The target is the DUF6881 domain-containing protein from Labrenzia sp. VG12, and the binder is a 77-residue minibinder.

Target sequence: MAMRYLKVVSIHGNLEEPNICYYEDDEDDHLWTRRVMEIFPDGTFGMASGEFEYGKTFLPTEGSISFDEIAAEVGVVPFVITQEEFERIWGRLLFRMRFEKGAGEALE
Starting binder: MKKIFLIFAILKNGKPLTIIVEIEGDDVTVYQYDKDGKLLSSASFNIAGSQVKEFKEFIADIFKDADVLGLKYEEIN

Co-folded model of the target and the binder:
Amino acid sequence: MAMRYLKVVSIHGNLEEPNICYYEDDEDDHLWTRRVMEIFPDGTFGMASGEFEYGKTFLPTEGSISFDEIAAEVGVVPFVITQEEFERIWGRLLFRMRFEKGAGEALE
Amino acid sequence: MKKIFLIFAILKNGKPLTIIVEIEGDDVTVYQYDKDGKLLSSASFNIAGSQVKEFKEFIADIFKDADVLGLKYEEIN
């Protein structure tokens, strides 16, 4: 299956929106996002797949847009990355998610 | 008012990198530091006008080889 892997850097001062996003989008199915990771200005992150959601992040309910449409926004810089690069980040954040679930319930 | 973002990344060669982004109104300054705190590069851009393309090219050059691992926001007057 053909997948598009993106890293999207968004430089802005909005604390409610992510600054770094990673997408796995299905090129055979209208660029539907199958996995997503979002890194937020407050140091938190989210990630989602068809199997789970973590943090504030969930899978989009509609297909993604073209690379050129993403690149048109002021302050937004998309990168096409490899599956290997995506999997490396996914694995690291998955490990961090597991750590946070084991310890992070004691908020303070 | 100045907003500061710290970005922690690992280059594809395994070396850590710290990127600092300072935002004050429409002025954005980007710094790169190595693991020892040595400044590797910096540039400033006004993104309300004609410098948006140059800003995006500078960002692209920094992040093309970086895995971003986390962020930290600080607001400094």

Every structure and every binding outcome here comes from computation; nothing has been measured in a lab.

The site on the target is largely greasy. Val9, Ile20, Val77 and Phe79 sit on strands, while Ile11, Leu15, Pro41 and Val74 sit on loops. Along one edge, helices bring charge: Glu85, Arg88 and Arg92. In the starting model, the binder covers this surface with its helix (Val52, Phe55, Lys56, Ile59, Ala60, Phe63) and two strands, the first (Lys3, Phe5, Lys12) and the fifth (Asp67 to Tyr73). Each mutant below is built on the best design so far, the parent, and replaces it only if predicted to bind better.

How is the F55E+L69I mutant expected to bind relative to the parent? Likely much worse, so the parent stays. In the parent, the binder's Phe55, on the helix, packs against target Ile11. Leu69, on strand 5, packs on Arg92, and its backbone hydrogen-bonds to Arg96. The mutant's model is too uncertain to show what replaces these contacts. Glutamate puts a charge where a greasy ring met isoleucine, which probably hurts, though the two mutations can't be separated.

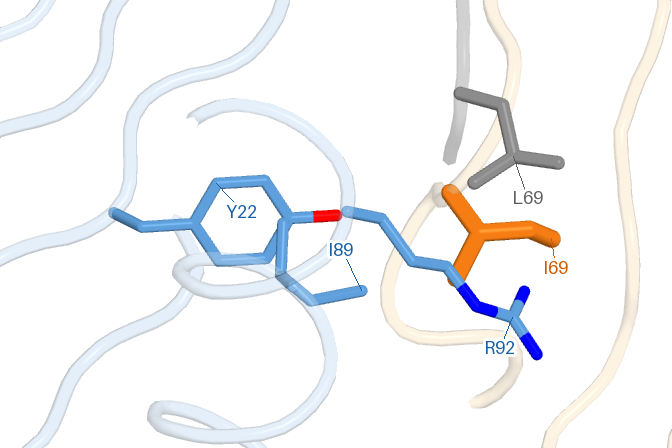
L69I laid onto the parent's pose, with the old side chain in gray, the new one in orange and target residues Tyr22, Ile89 and Arg92 in blue. Throughout, dashed lines are the polar contacts of just the one model drawn; the text counts only contacts that most of the models share.

Should the I59M+K64Y mutant be considered a downgrade from the parent? Yes, a predicted downgrade, and it is set aside. Ile59, on the binder's helix, packs on target Val9, Ile11 and Val77, and Lys64, in the loop just after, lies against Phe79. The new contacts can't be read reliably. Methionine is still greasy, so the loss may come from shape: it is longer and more flexible than branched isoleucine.

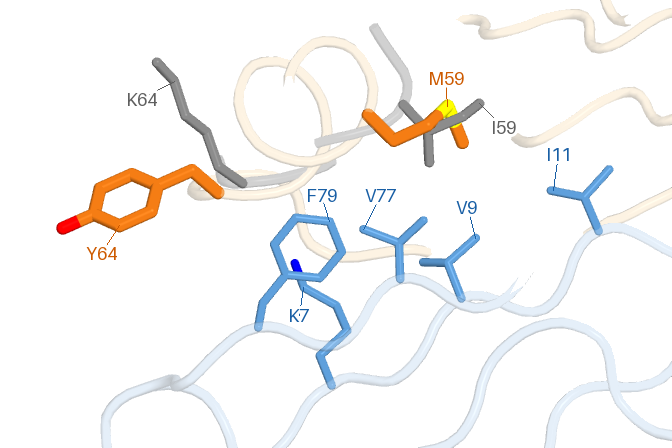
I59M and K64Y beside target residues Lys7, Val9, Ile11, Val77 and Phe79.

If we introduce K56E+A60S, does binding go down? Yes, it is predicted to drop, and the parent is unchanged. On the binder's helix, the Lys56 side chain hydrogen-bonds to the backbone of target Ala71 and Glu73 and packs on Val74 and Val77. Ala60, one turn on, packs on Phe79. The mutant's own contacts are unclear. Glutamate reverses lysine's charge, so it probably can't stand in for it here.

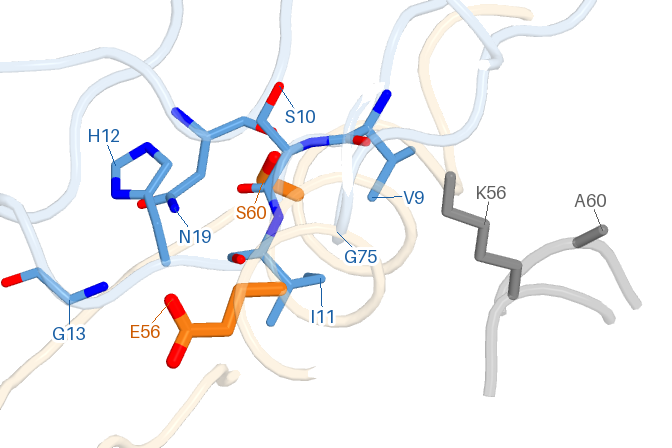
K56E and A60S laid onto the parent's pose, near target residues Val9, Ile11, Gly13 and Gly75.

What is the expected binding outcome of K3E+F63D+Y73F? Probably strongly diminished binding; none of the three is kept. The binder's Lys3 side chain hydrogen-bonds to the backbone of target Gly13. Phe63, at the helix end, packs on Val9 and Phe79 while its backbone bonds to Lys7. Tyr73, on strand 5, packs on Leu15 and Pro41 and pairs with Pro41 through its backbone. No trustworthy model shows the replacements. Aspartate's charge is likely a poor match for the greasy patch under Phe63.

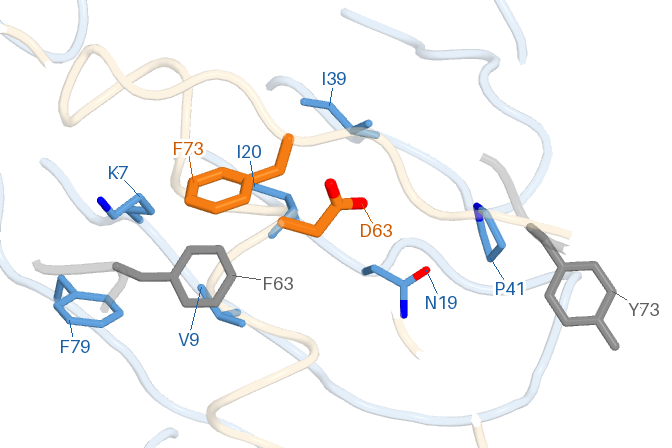
F63D and Y73F laid onto the parent's pose, with target residues Lys7, Val9, Ile20, Pro41 and Phe79.

Does the V52S+F63L mutant gain or lose affinity for the target compared with the parent? It is predicted to lose a great deal, and the parent holds its place. Val52, early in the binder's helix, packs on target Val74, and Phe63 covers Val9 and Phe79. What the new side chains touch is uncertain. Both are smaller than the originals, so the mutant probably buries less greasy surface.

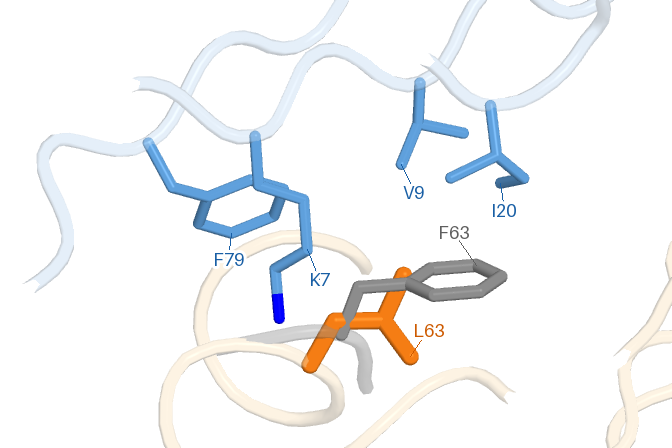
F63L with target residues Lys7, Val9, Ile20 and Phe79.

How should V68I+L71F compare with the parent? Likely impaired, so it goes no further. Both residues sit on the binder's strand 5. Val68 packs on target Ile20, and its backbone hydrogen-bonds to Tyr22; Leu71 packs on Asn19, Ile39, Phe40 and Pro41. The mutant's contacts aren't clearly resolved. Both new side chains are larger, and crowding is a plausible cause.

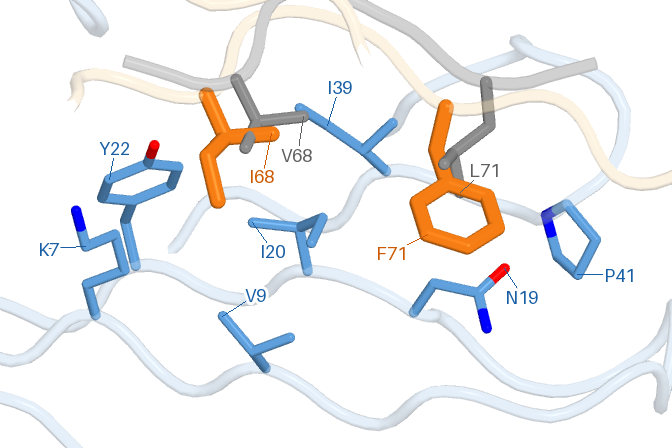
V68I and L71F among target residues Val9, Asn19, Ile20, Ile39 and Pro41.

Is the A60P+K64E mutant a downgrade? Yes, a large one by prediction, and the parent remains. Ala60 and Lys64 of the binder both pack on target Phe79, the first from the helix and the second from the loop after it. The model gives no dependable view of the new contacts. Proline tends to disrupt helices, so it may disturb the very element that carries much of the interface.

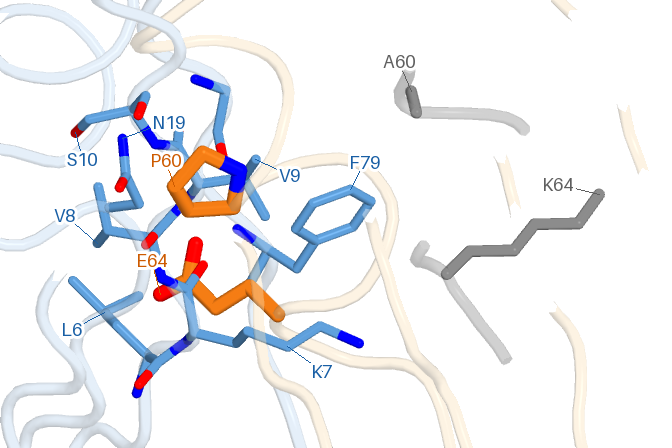
A60P and K64E laid onto the parent's pose, near target residues Lys7, Val9, Val77 and Phe79.

If F63K+K64T goes in, does binding fall? Yes, it is predicted to fall sharply, and both mutations are dropped. Again the binder gives up Phe63's packing on target Val9 and Phe79, along with Lys64's contact with Phe79. The replacements can't be placed with confidence. A charged lysine is probably a poor substitute for an aromatic ring on this greasy patch.

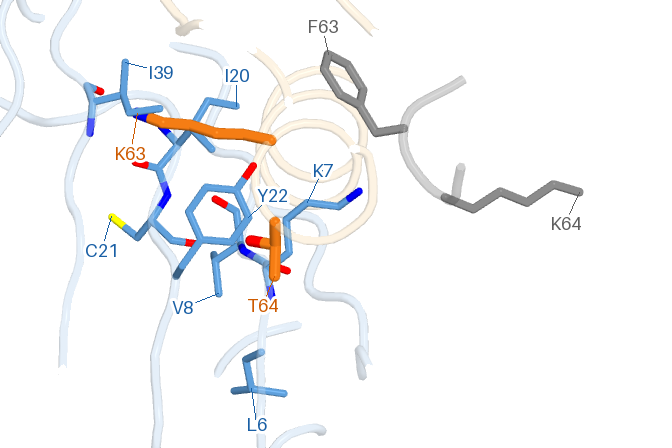
F63K and K64T laid onto the parent's pose, with target residues Lys7, Ile20, Tyr22 and Ile39.

What binding outcome is expected of K3S+L71Y+Y73V? Probably much weaker binding, so the parent carries on. The binder's Lys3 reaches the backbone of target Gly13, Leu71 packs on Asn19, Ile39, Phe40 and Pro41, and Tyr73 packs on Leu15 and Pro41. The new contacts are not reliably modelled. Position 71 gets a bulkier side chain and position 73 a smaller one, which may upset the packing along strand 5.

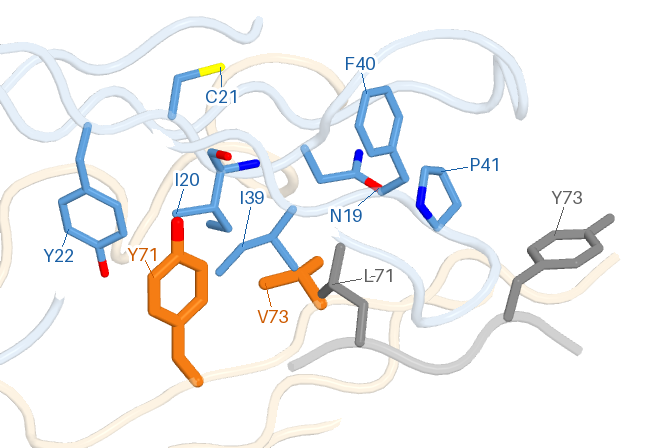
L71Y and Y73V laid onto the parent's pose, beside target residues Asn19, Ile39, Phe40 and Pro41.

Does the I23M+V68F mutant gain or lose affinity? It is predicted to lose affinity, and the parent stands. Ile23, on the binder's strand 2, packs on target His12, and Val68 on strand 5 packs on Ile20. The mutant's interface is too uncertain to describe. Phenylalanine is much larger than valine and may not fit against Ile20.

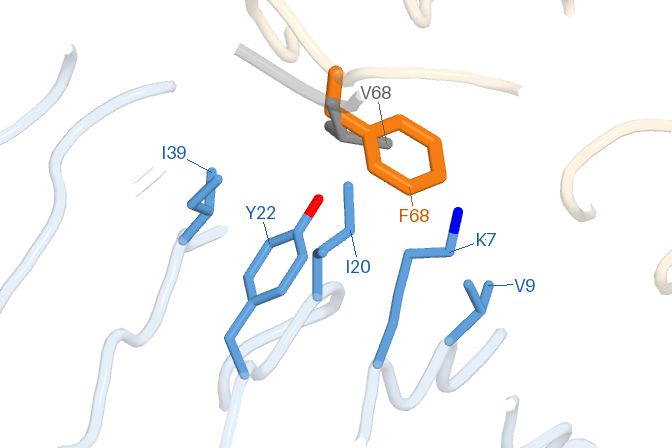
V68F with target residues Lys7, Val9, Ile20, Tyr22 and Ile39.

How is V52R+L71A expected to bind relative to the parent? Likely far better, and this mutant becomes the new parent. The binder's Arg52 still packs on target Val74, as valine did. Ala71 only grazes the Asn19, Ile39, Phe40 and Pro41 surface that leucine packed on, while Val21, on strand 2, now packs on Ile11. The contacts don't fully account for so large a gain. Alanine may relieve crowding at position 71, but the mutations were not tested apart.

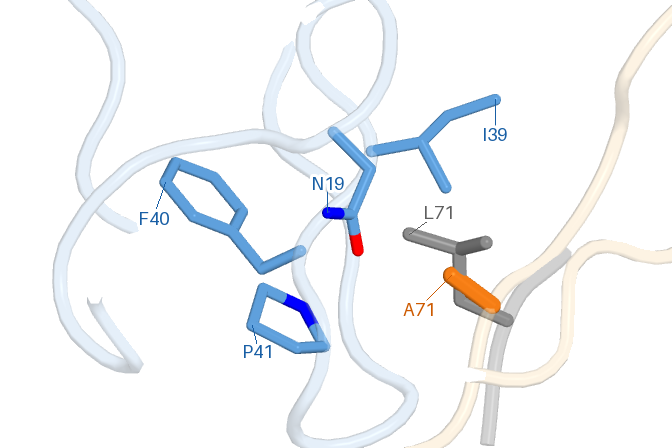
L71A with target residues Asn19, Ile39, Phe40 and Pro41.

Would V21I+V68I be a downgrade from this new parent? Yes, a marked one by prediction, so neither is carried forward. The binder's Ile21 just skims target Ile11, where valine packed. Ile68 keeps Ile20 and the backbone bond to Tyr22, and adds Lys7. Strand 1 changes too: Lys3 loses its bond to Gly13, and Phe5 trades Leu15 and Pro41 for Ile11. The extra bulk may have pushed strand 1 out of place, but that is uncertain.

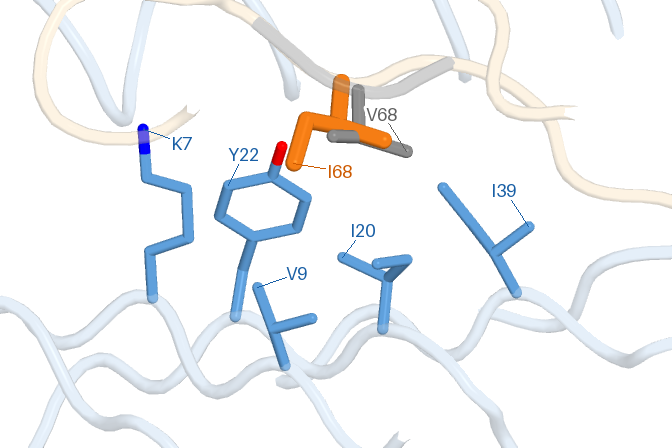
V68I among target residues Lys7, Val9, Ile20, Tyr22 and Ile39.

If we introduce A9E+V21I+S42K, does binding go down? No, it is predicted to go up, and this mutant becomes the parent. This time the binder's Ile21 packs on target Ile11, as valine did. Neither Glu9 nor Lys42 has a steady target contact, and nor did the residues they replace. Ile4 gains Gly13 and Phe8 gains Asn19, but Lys3 and Phe5 lose contacts with Gly13, Phe5 also leaves Leu15, and Asp65 now sits near like-charged Glu85. These mixed changes don't explain the improvement.

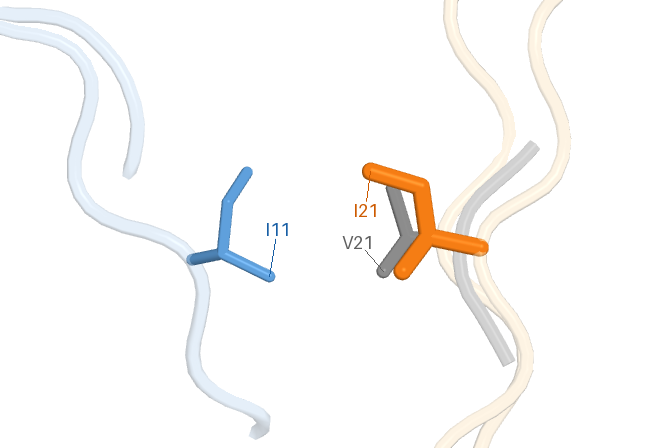
V21I facing target residue Ile11.

What is the expected outcome of I21Q+R52H+V68A? Probably greatly diminished binding, and the parent is retained. In the parent, the binder's Ile21 packs on target Ile11, Arg52 on Val74 and Val68 on Ile20. The mutant's contacts can't be assigned with confidence. Glutamine is polar where isoleucine was greasy, which probably suits Ile11 poorly.

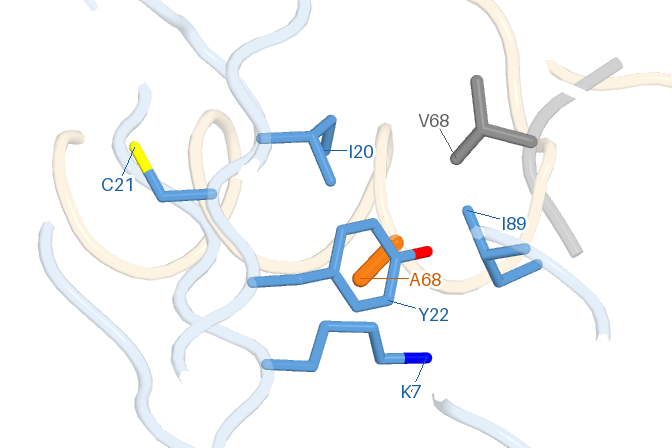
V68A laid onto the parent's pose, with target residues Lys7, Ile20, Tyr22 and Ile89.

Does F55N+K72A+Y73F gain or lose affinity? It is predicted to lose affinity, so the parent stays put. The binder's Asn55 no longer holds target Ile11, though Val28 and Ile47 move onto it. Ala72 keeps lysine's backbone pairing with Pro41, and Phe73 still packs on Leu15 and Pro41, exchanging Gly13 for Asp42. Arg52 and Lys56 come away from Val74, and Lys64 from Phe79. Polar asparagine is probably a weak partner for Ile11.

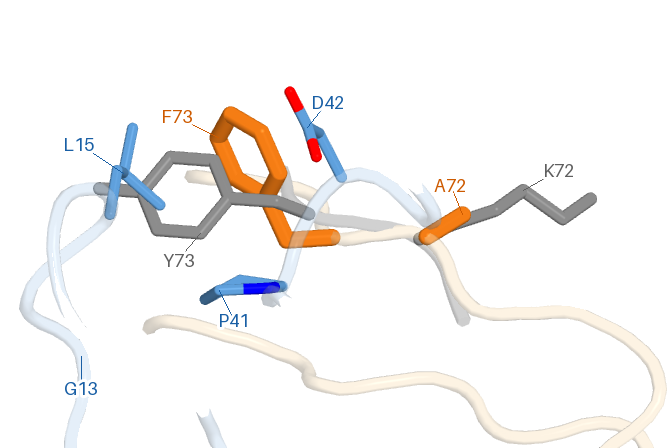
K72A and Y73F near target residues Gly13, Leu15, Pro41 and Asp42.

How does L6M+R52S compare with the parent? Likely about the same, so the parent is not replaced. On the binder's strand 1, Leu6 only brushes target Ile11, His12, Asn19 and Pro41, while Met6 packs on Pro41. Ser52 loses Val74, but Ile47 takes up that contact, which may offset the loss.

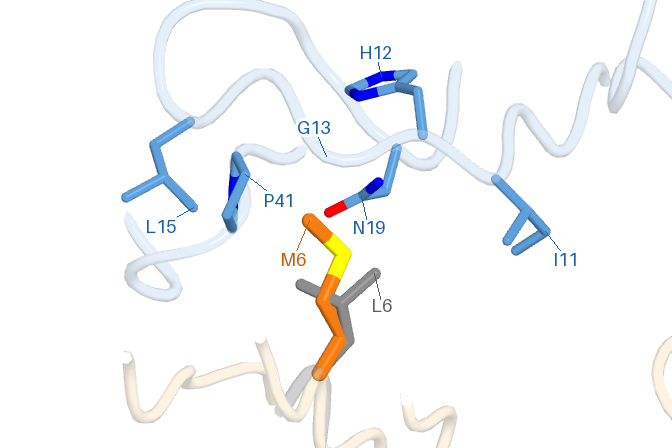
L6M with target residues Ile11, His12, Leu15, Asn19 and Pro41.

Is L6T+F63Y+L69Q a downgrade? Yes, a severe one by prediction, and the parent is kept. None of the three new side chains holds a steady target contact. The whole binder shifts, losing Phe63's packing on target Val9 and Phe79 and the backbone pairing between binder Ala71 and target Gly43. All three mutations add polarity, which may weaken the grip on a greasy site, but their effects can't be separated.

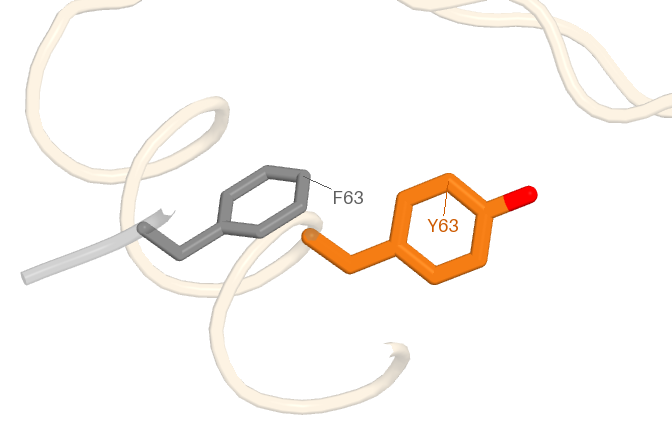
F63Y, with the parent binder laid onto the mutant's pose and no target residue close enough to draw.

The best design overall is therefore the A9E+V21I+S42K mutant, which also carries V52R and L71A. It is predicted to bind far better than the starting design.

Final binder: MKKIFLIFEILKNGKPLTIIIEIEGDDVTVYQYDKDGKLLSKASFNIAGSQRKEFKEFIADIFKDADVLGAKYEEIN

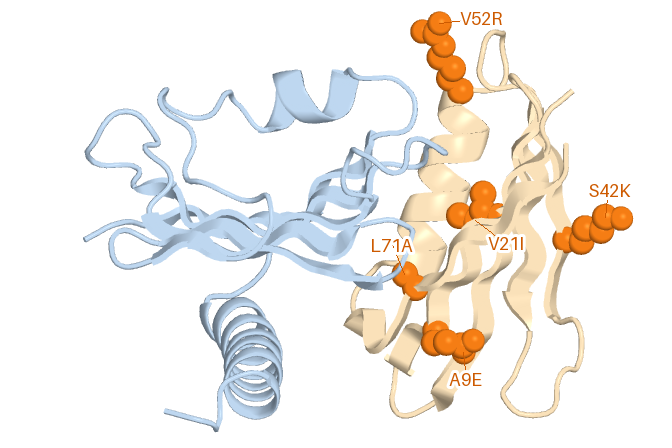
The whole final complex, with the target in pale blue, the binder in pale orange and the side chains that differ from the start as orange spheres.

What does this target want from a binder? Above all, the predictions favor a greasy helix face. Phe63 covers Val9 and Phe79, and every mutant that replaced it, whether with a charged residue, leucine or tyrosine, was predicted to be far worse, always with other mutations present. Phe55 and Ile59 serve Ile11, and polar or charged substitutes at 55 appeared only in losing mutants. Ala60 seems best left small and helix-friendly, and Lys56 positive, to reach the backbone of Ala71 and Glu73.

On strand 5, valine looks well sized at position 68: larger and smaller replacements all sat in losing mutants. Position 71 seems to prefer a small side chain, since alanine came with a large gain and aromatics with losses. Tyr73 is worth keeping against Leu15 and Pro41. Asp67, never mutated here, is modelled in salt bridges with Arg88 and Arg92, although Glu85 close by makes extra negative charge risky.

Position 52 looks more forgiving, as arginine came with a gain and serine with a near tie, though serine and histidine also appeared in losing mutants. At position 21, a greasy residue facing Ile11 is favored over a polar one. The main things to avoid are charge or polarity over the Val9, Ile11 and Phe79 patch, bulk at positions 68 and 71, and proline in the helix. Because every mutant combined mutations, these remain leanings rather than rules.